Designing a minibinder against a Paenibacillus DUF3168 protein

A lone tryptophan sits on a strand of the target, a DUF3168 domain-containing protein from Paenibacillus, in a site made of strands, a loop and helical segments. The binder is a 76-residue miniprotein that meets this site with its second and third helices. All structures and outcomes here are computed predictions, untested by experiment.

Target sequence: MFIDLKTDIRQALLNNAALFSLLEGPHVYPLVSPDASLKTYITFQEITNFDNNFASDKALSSEIHFHFDIWTPYNTGPIATEVDRTMEEQKFFRASAQDGYDSTSQSFRKILRYKTIKLGG

Starting binder: GEEEPTIEELLARFRRRKFPPDESYEEWLEEAEYFLEYIQERLRPAGASEEEALEIERELQEAIRENFYRQFFANQ

Predicted starting complex, target first:
Amino acid sequence: MFIDLKTDIRQALLNNAALFSLLEGPHVYPLVSPDASLKTYITFQEITNFDNNFASDKALSSEIHFHFDIWTPYNTGPIATEVDRTMEEQKFFRASAQDGYDSTSQSFRKILRYKTIKLGG
Amino acid sequence: GEEEPTIEELLARFRRRKFPPDESYEEWLEEAEYFLEYIQERLRPAGASEEEALEIERELQEAIRENFYRQFFANQ
């Protein structure tokens, strides 16, 4: 069965009641928020990262990565915890986490990346 | 044939790309996702280090966000 991972991952995040409460709504969007007035929200995209795994044949596996940005003028930590919990339930492993601050929007930015390996074939 | 543009050139082109004034968010999103996929596929064969790939992906995010806000919210 083919799975549309972007739709499934977004829905899994929206089904996390603690996360939904922290975001105060369904504020998980692909790439950019369509609502410029939002202060606390998540954007995401699917990223296919090349892994120079010399033991893998190109026909048998691919790495799937999801990239999330958490934007908030408040604390990113509680939001990041719930994203971690949801992604672990979806069988993804956290590959990295990075903190930042965007002075133009006066928002903290937390970058989270998760990966899994999907076998084709 | 023409020489293939670098990732840096592609990012600069997208930052400056102007979409039609009546471009919908959904239409823009499709083009942005296509561009994202295109860059990621160029990273795959290049053998970039993890640090280099993360930096390029950060710049890609910024280029996409800059284009979006100029197209839809920085209306002059």
């Amino acid at each position: 069965m083919f799975i549309d991972l972007k739709t499934d991952i977004r829905q899994a995040l929206l089904n996390n009641a603690a996360l939904f409460s922290l975001l105060e709504g369904p504020h998980v969007y692909p790439l950019v928020s369509p609502d410029a007035s939002l202060k606390t929200y998540i954007t995401f995209q699917e990223i296919t990262n090349f892994d120079n795994n010399f033991a893998s044949d190109k026909a048998l596996s691919s790495e799937i990565h999801f990239h999330f940005d958490i934007w908030t003028p408040y604390n990113t930590g509680p939001i990041a915890t719930e994203v971690d919990r949801t992604m672990e339930e979806q069988k993804f492993f956290r590959a990295s986490a990075q903190d930042g601050y965007d002075s133009t929007s006066q928002s903290f930015r937390k970058i989270l990346r998760y990966k899994t390996i999907k076998l084709g074939g | 044939g023409e020489e293939e543009p670098t990732i840096e050139e592609l990012l600069a082109r997208f930052r400056r790309r102007k979409f039609p004034p009546d471009e919908s968010y959904e239409e823009w999103l499709e083009e942005a996702e296509y561009f994202l996929e295109y860059i990621q596929e160029r990273l795959r064969p290049a053998g970039a280090s993890e640090e280099e790939a993360l930096e390029i992906e950060r710049e890609l995010q910024e280029a996409i966000r800059e284009n979006f806000y100029r197209q839809f919210f920085a209306n002059q």

Substitutions are always in the binder. Each variant is built on, and compared with, the best design so far, and its substitutions are kept only where stated.

1. Binder Leu29 rests on target Pro30 and Leu31, binder Leu54 lies against target Arg113, and binder Phe72 has no stable partner. Does L29V+L54F+F72L help or harm binding? Result: It is predicted to help, and is kept. Val29 retains the Pro30 contact, Phe54 stays on Arg113, and Leu72 grazes the target loop. New hydrogen bonds may contribute, from binder Arg65 to target Tyr41 and from binder Tyr69 to the target's Ser33 backbone.

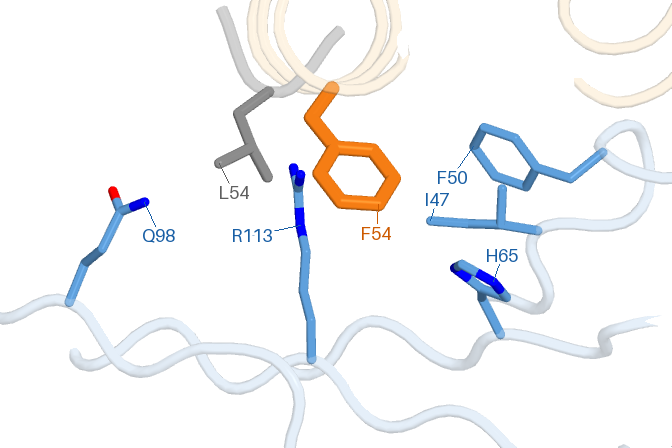
L54F near target Ile47, Phe50, His65 and Arg113, with the old side chain gray, the new one orange and target residues blue. These views use one predicted model apiece and draw its polar contacts as dashes; the text goes by what most predictions agree on, which may be fewer bonds.

2. Binder Gln61 hydrogen-bonds to target Gln45 and His67, while binder Phe68 covers target Val32 and Pro34. Does Q61V+F68Y strengthen or weaken the complex? Result: It strengthens the modelled complex, and is carried forward. Val61 sits against Gln45, and Tyr68 hydrogen-bonds to the target's Ser33 backbone. Binder Glu57 now bonds to His67 and binder Phe54 leans on it, so the smaller valine may free that histidine for other partners.

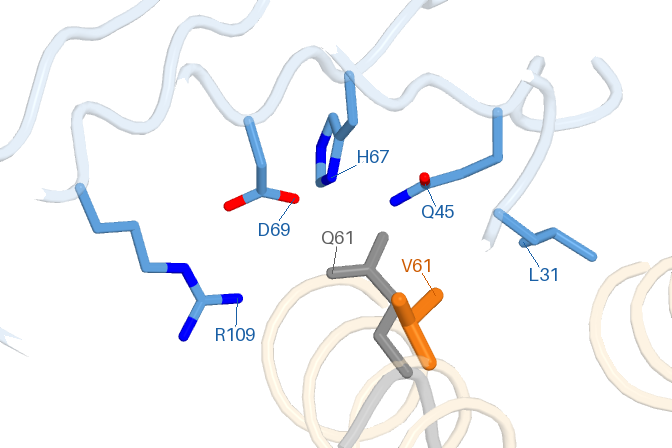
Q61V near target Gln45 and His67.

3. Binder Phe54 contacts target His67 and Arg113, and binder Val61 contacts target Gln45. Does F54I+V61D make the binder stick better? Result: No, predicted binding is worse. Ile54 hardly reaches Arg113. Asp61 pairs with target Arg109 but approaches target Asp69, and binder Glu57 loses its hydrogen bonds. Lost aromatic packing and repulsion between acids are both plausible causes.

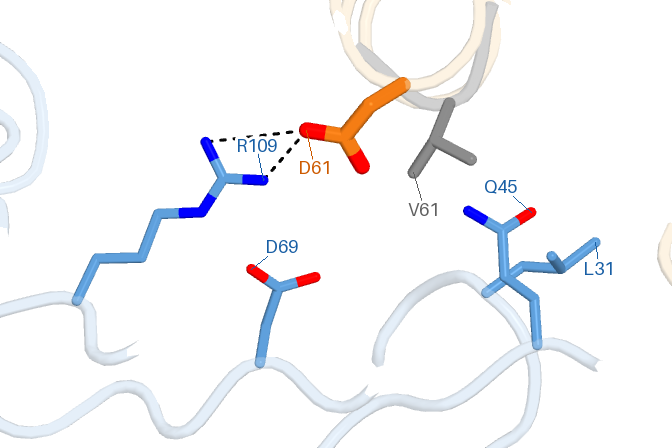
V61D near target Gln45, Asp69 and Arg109.

4. Binder Glu4 and Ala53 make no lasting contact, while binder Glu62 forms a salt bridge with target Arg109. Does E4M+A53I+E62D reduce affinity? Result: No, predicted affinity stays about the same. Met4 remains unengaged, Ile53 meets target Phe50, and Asp62 keeps the bridge. The shorter acid seems adequate, but the added packing brings no evident net gain.

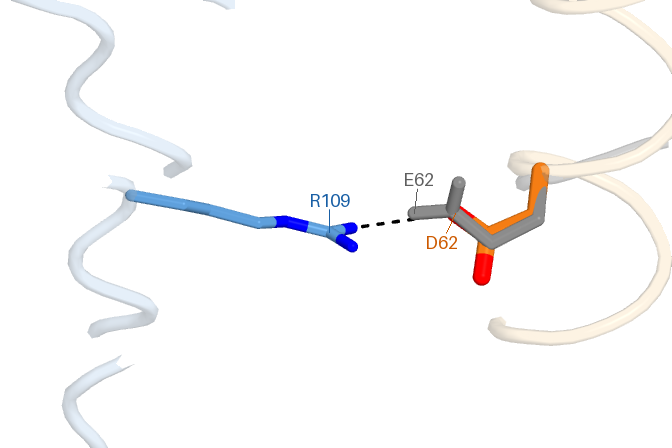
E62D beside target Arg109.

5. Binder Tyr25 and Tyr69 lie on target Val32 and hydrogen-bond to the target backbone at Val32 and Ser33, respectively. Binder Glu37 grazes target Thr48. Does Y25E+E37R+Y69F help or harm binding? Result: It harms predicted binding greatly. No reliable bound arrangement emerges, so new contacts cannot be read. Losing Tyr25's ring from the nonpolar patch at target Val32 and Pro34 is one possible cause.

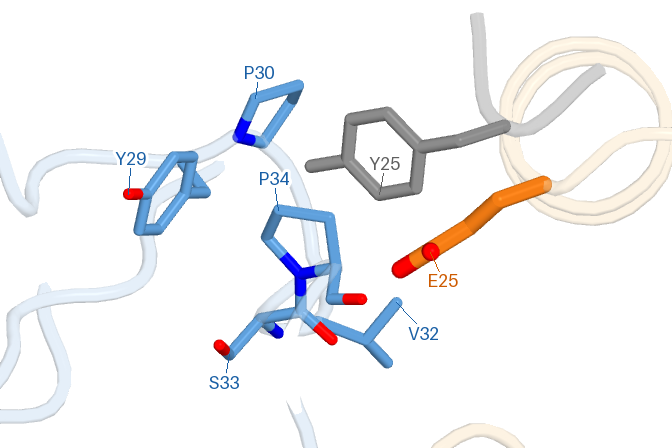
Y25E near target Pro30, Val32 and Pro34.

6. Binder Ala32 brushes target Leu31, binder Glu62 pairs with target Arg109, and binder Tyr69 holds target Val32 and Ser33. Does A32S+E62D+Y69F strengthen or weaken the complex? Result: Neither, in the prediction. Ser32 and Asp62 preserve the old contacts. Phe69 gives up the Ser33 hydrogen bond but rests on target Val32 and Ala36, suggesting that the hydroxyl is dispensable while the ring stays seated.

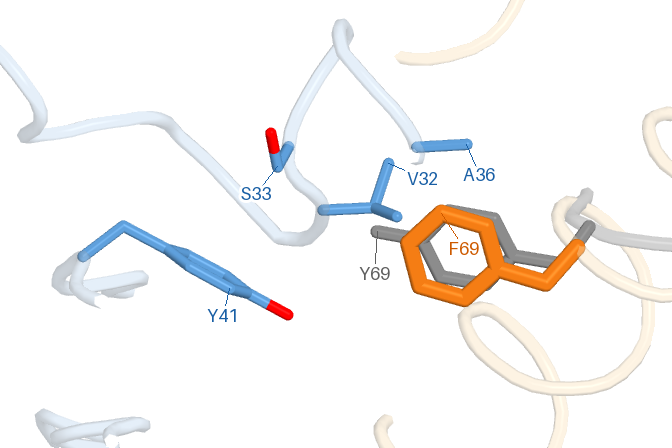
Y69F near target Val32, Ser33 and Ala36.

7. Binder Glu33 touches target Leu31, and binder Glu50 lies near the like charge of target Glu63. Binder Glu57 hydrogen-bonds to target Gln45 and His67. Does E33W+E50Y+E57H improve the binder's grip? Result: No, computed binding is worse. Trp33 spreads over target Lys6, Pro30 and Leu31, and Tyr50 bonds to target His65. His57 makes neither of the glutamate's hydrogen bonds, a loss that may outweigh the extra aromatic contact.

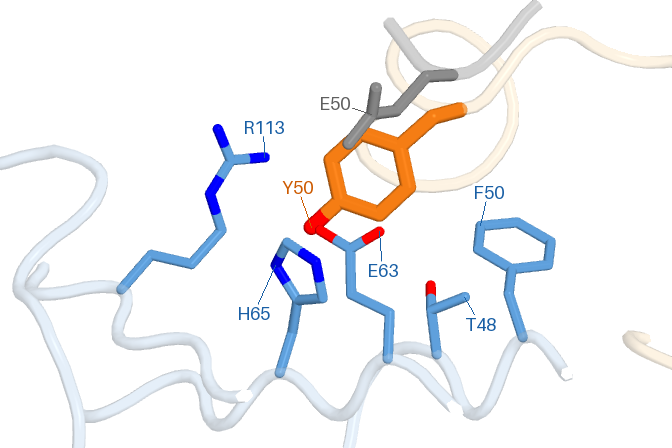
E50Y near target Glu63, His65 and Arg113.

8. Binder Glu33 lies along target Leu31, and binder Tyr69 engages target Val32 and Ser33. Does E33D+Y69F reduce affinity? Result: Yes, predicted affinity falls sharply. Asp33 forms a salt bridge with target Lys6 but leaves Leu31, Phe69 only skims the loop, and binder Tyr68 loses its bond to Ser33. Because Y69F is tolerated in variant 6, suspicion falls on the shortened acid or on the combination.

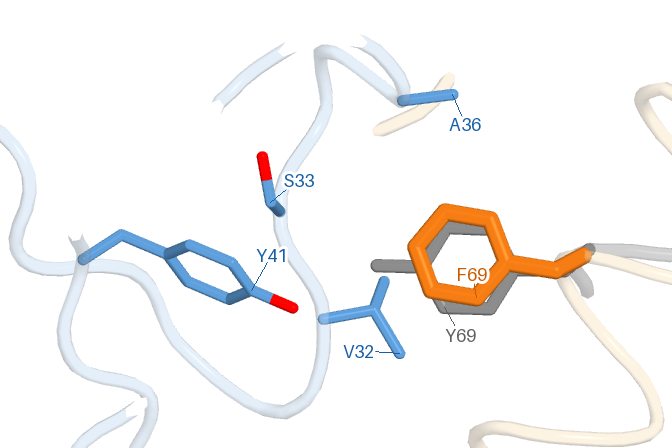
Y69F near target Val32, Ser33, Ala36 and Tyr41.

9. Binder Gln40 touches target Ile47, and binder Arg42 has no regular partner. Binder Arg58 pairs with target Asp69 and rests on target Ile111, close to the positive target Arg109. Does Q40Y+R42V+R58A help or harm binding? Result: It is predicted to harm. Tyr40 reaches target Ile47 and Phe50, but Val42 and Ala58 hold nothing. Removing Arg58's salt bridge and packing is the likeliest cost.

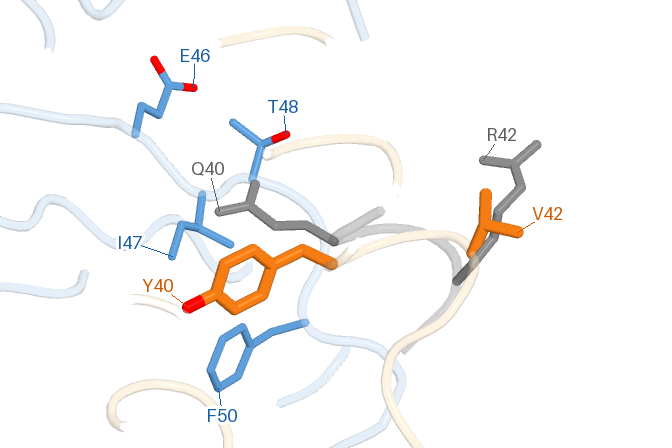
Q40Y+R42V with target Ile47, Thr48 and Phe50.

10. Binder Tyr25 and Tyr68 cover target Val32 and bond to the loop backbone. Binder Arg65 lies on target Val32 and Trp71, hydrogen-bonding to target Tyr41 and the Leu31 backbone. Does Y25I+R65W+Y68L strengthen or weaken the complex? Result: It weakens the predicted complex severely, leaving the binder's placement uncertain. Disrupting several neighboring hydrogen bonds together probably undoes the hold on the loop, though no single substitution can be blamed.

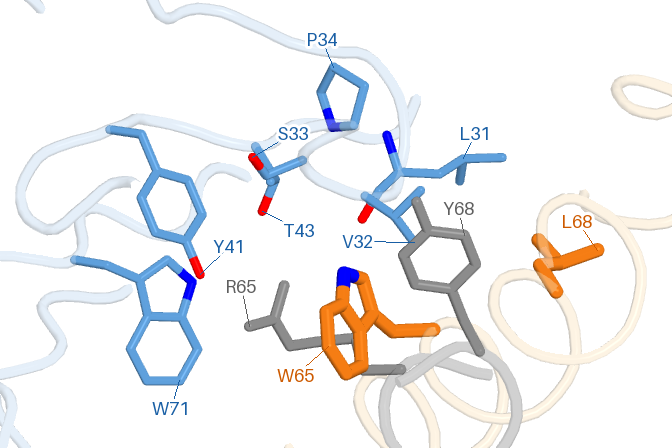
R65W+Y68L near target Val32, Tyr41 and Trp71.

11. Binder Leu36 contacts target Gln45, binder Glu37 skims target Thr48, and binder Arg65 spans target Leu31, Val32, Tyr41 and Trp71. Does L36R+E37R+R65L make the binder stick better? Result: No, modelled binding is far worse. Arg36 bonds to the target's Glu46 backbone, Arg37 finds no partner, and Leu65 keeps only Trp71. Leucine cannot replace arginine's hydrogen bonds, which may explain much of the decline.

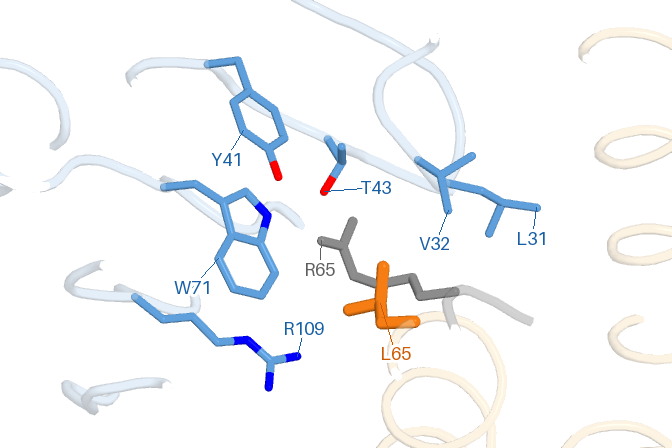
R65L near target Leu31, Tyr41 and Trp71.

12. Binder Glu33 and Arg44 rest on target Leu31 and Phe50, respectively, and binder Glu50 neighbors target Glu63. Does E33D+R44L+E50R lower affinity? Result: Yes, expected affinity drops steeply. Asp33 and Arg50 form salt bridges with target Lys6 and Glu63, but the packing at positions 33 and 44 disappears, as do binder Glu57's hydrogen bonds. Surface charge pairs compete with water and apparently cannot repay these losses.

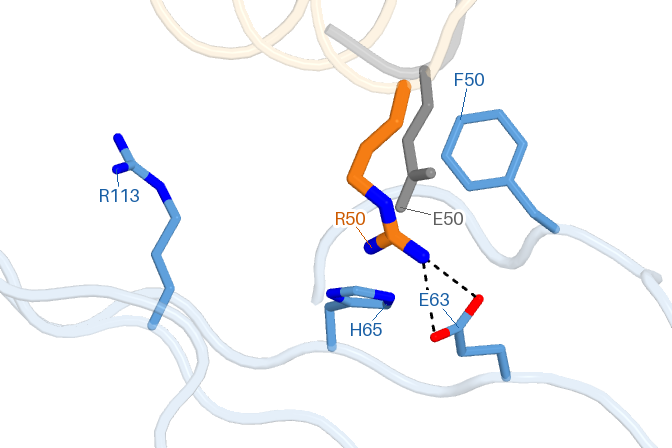
E50R near target Glu63, His65 and Arg113.

13. Binder Arg58 engages target Asp69 and Ile111, and binder Tyr69 engages target Val32 and Ser33. Does R58N+Y69F help or harm binding? Result: It harms computed binding. Asn58 and Phe69 make only glancing contacts, and binder Glu57 loses its hydrogen bonds. Together with variant 9, this suggests that position 58 benefits from a long, positive side chain.

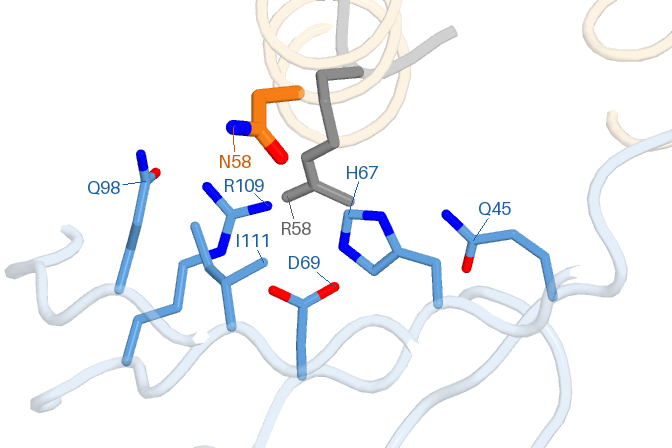
R58N near target Asp69, Arg109 and Ile111.

14. Binder Glu62 pairs with target Arg109, and binder Leu72 touches target Ala36. Does E62P+L72M strengthen or weaken the complex? Result: It is predicted to weaken it. Pro62 meets Arg109 without a salt bridge, and Met72 merely brushes target Pro34. Besides removing a charge, proline lacks the backbone hydrogen a helix relies on and may distort helix 3.

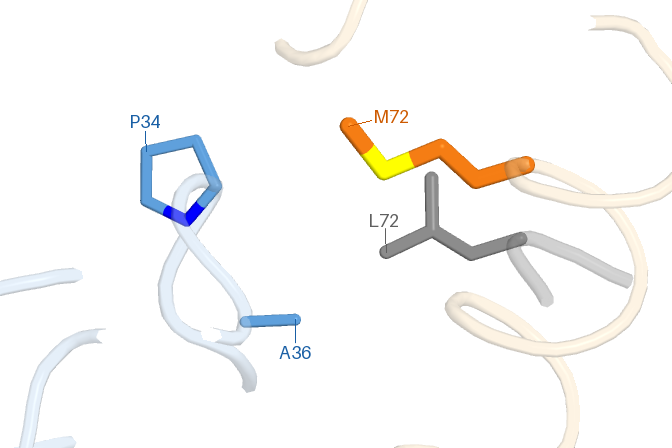
L72M near target Pro34 and Ala36.

15. Binder Glu41 has no lasting contact, binder Glu50 sits near target Glu63, and binder Tyr69 holds target Val32 and Ser33. Does E41G+E50K+Y69A improve binding? Result: No, predicted binding worsens. None of the new residues engages the target consistently. Losing the ring at 69 probably loosens the hold on the loop, and flexible glycine may destabilize helix 2.

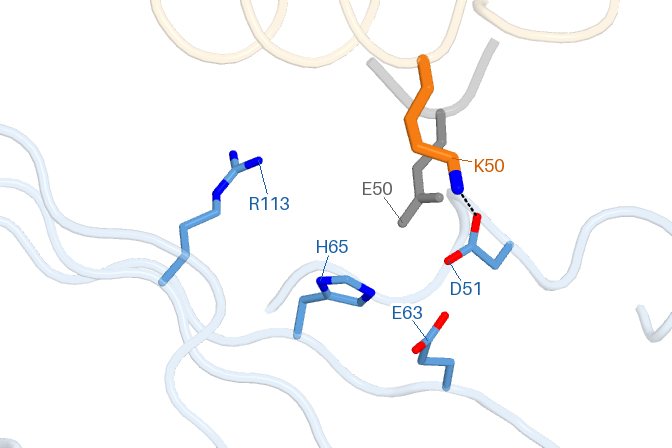
E50K near target Asp51, Glu63 and Arg113.

16. Binder Glu57 bonds to target Gln45 and His67 and touches target Ile47, while binder Tyr69 fits against target Val32 and Ser33. Does E57K+Y69W reduce affinity? Result: Yes, the predicted loss is large, and no dependable binding geometry remains. Charge reversal probably disrupts the polar network near target Arg113, and tryptophan may be too bulky beside the loop.

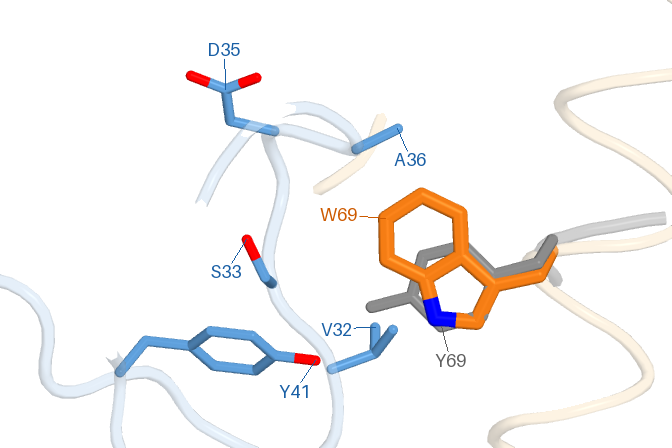
Y69W near target Val32, Ser33 and Tyr41.

17. Binder Leu36 and Val61 both contact target Gln45, while binder Phe73 has no stable partner. Does L36A+V61L+F73Y help or harm binding? Result: It harms modelled binding. Ala36 scarcely reaches Gln45, Leu61 covers target Gln45 and His67, and Tyr73 meets target Ala36. Binder Glu57 loses its bonds to Gln45 and His67, so the larger leucine may be crowding it out.

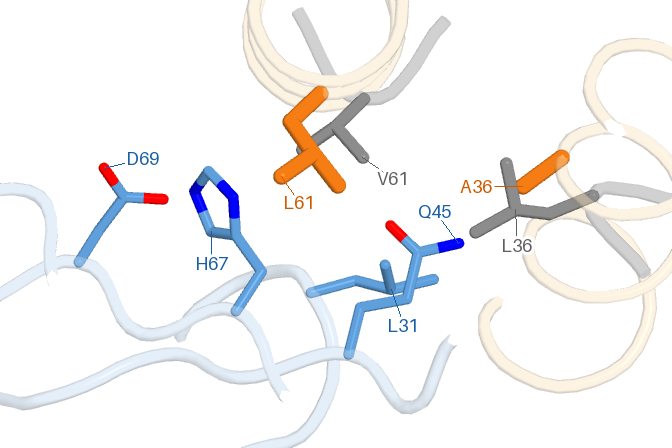
L36A+V61L near target Gln45 and His67.

18. Binder Gln40 rests on target Ile47, and binder Glu62 pairs with target Arg109. Does Q40Y+E62D strengthen or weaken the complex? Result: It strengthens the predicted complex, and is kept. Both contacts persist, binder Phe54 gains target His65 and a backbone hydrogen bond with target Arg113, and binder Glu57 forms a salt bridge with Arg113. Since E62D appears in two neutral variants, tyrosine's broad ring is the likelier contributor, perhaps masked in variant 9 by the loss of Arg58.

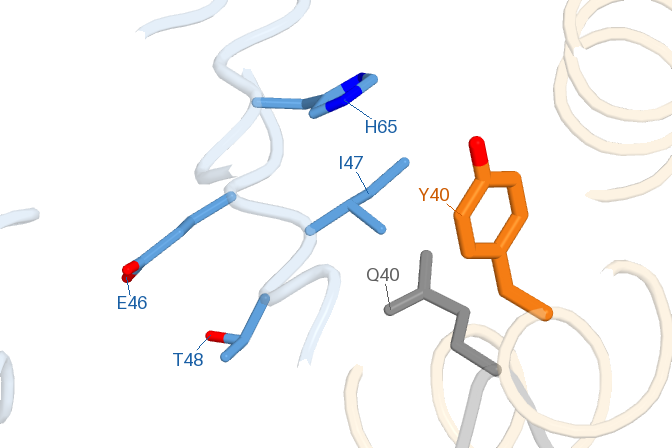
Q40Y near target Ile47, Thr48 and His65.

19. Binder Ser24, in a loop, and binder Ala53 and Leu60, in helix 3, all lack lasting target contacts. Does S24T+A53I+L60V make the binder stick better? Result: Yes, predicted binding improves, and the substitutions are kept. Only Ile53 reaches the target, at Phe50. The same contact brings no net gain in variant 4, so contacts alone do not explain this improvement.

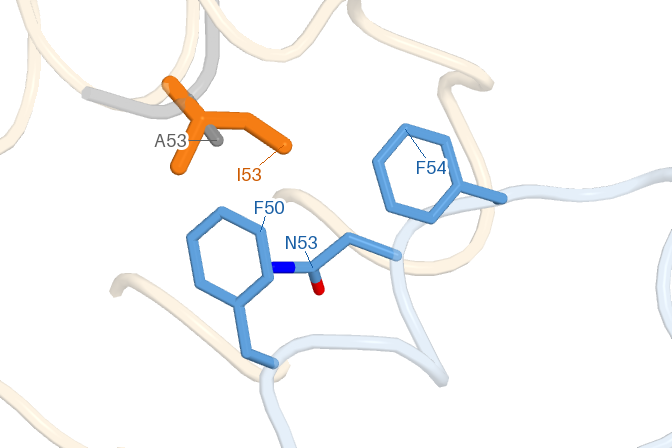
A53I near target Phe50, Asn53 and Phe54.

Variant 19 is the best design overall and is predicted to bind far better than the start. It carries S24T+L29V+Q40Y+A53I+L54F+L60V+Q61V+E62D+F68Y+F72L.

Final binder: GEEEPTIEELLARFRRRKFPPDETYEEWVEEAEYFLEYIYERLRPAGASEEEIFEIEREVVDAIRENYYRQLFANQ

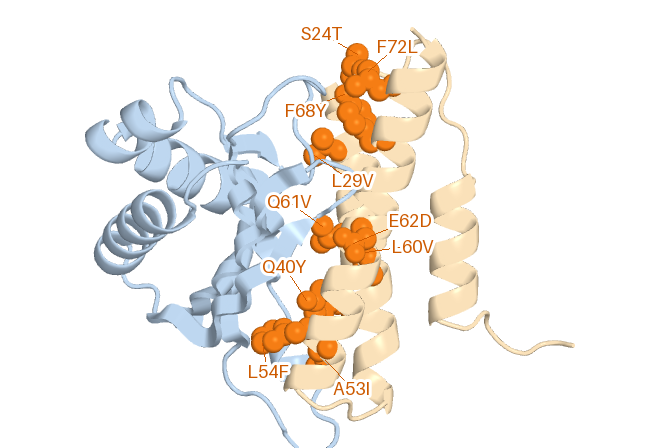
The final complex, with the target pale blue, the binder pale orange and side chains that differ from the start as orange spheres.

What does this target want from a binder? Because the substitutions come in groups, individual preferences are inferences. Around the target's Leu31 to Ala36 loop, the predictions favor aromatic rings and hydrogen bonds to the backbone: binder Tyr25, Trp28, Tyr68 and Tyr69 supply the rings, with Tyr25 and Tyr69 making the bonds in the final design. They also favor binder Arg65, which lies on target Trp71 while bonding to target Tyr41, and binder Glu33, long enough to reach both target Leu31 and Lys6.

Along the strands, the predictions favor binder Glu57 as the partner of target Gln45, His67 and Arg113. The binder supports it with phenylalanine at 54, arginine at 58, leucine at 36, a compact valine at 61 and an acid at 62 facing target Arg109. Binder Tyr40 and Ile53 cover the nonpolar patch at target Ile47 and Phe50.

Predicted binding suffers in variants that shorten binder Glu33, replace binder Tyr25, Glu57, Arg58 or Arg65, remove or enlarge the ring at 69, put an acid at 61, or introduce proline or glycine into the helices. The predictions give little reward for a new salt bridge that comes at the expense of existing packing and hydrogen bonds.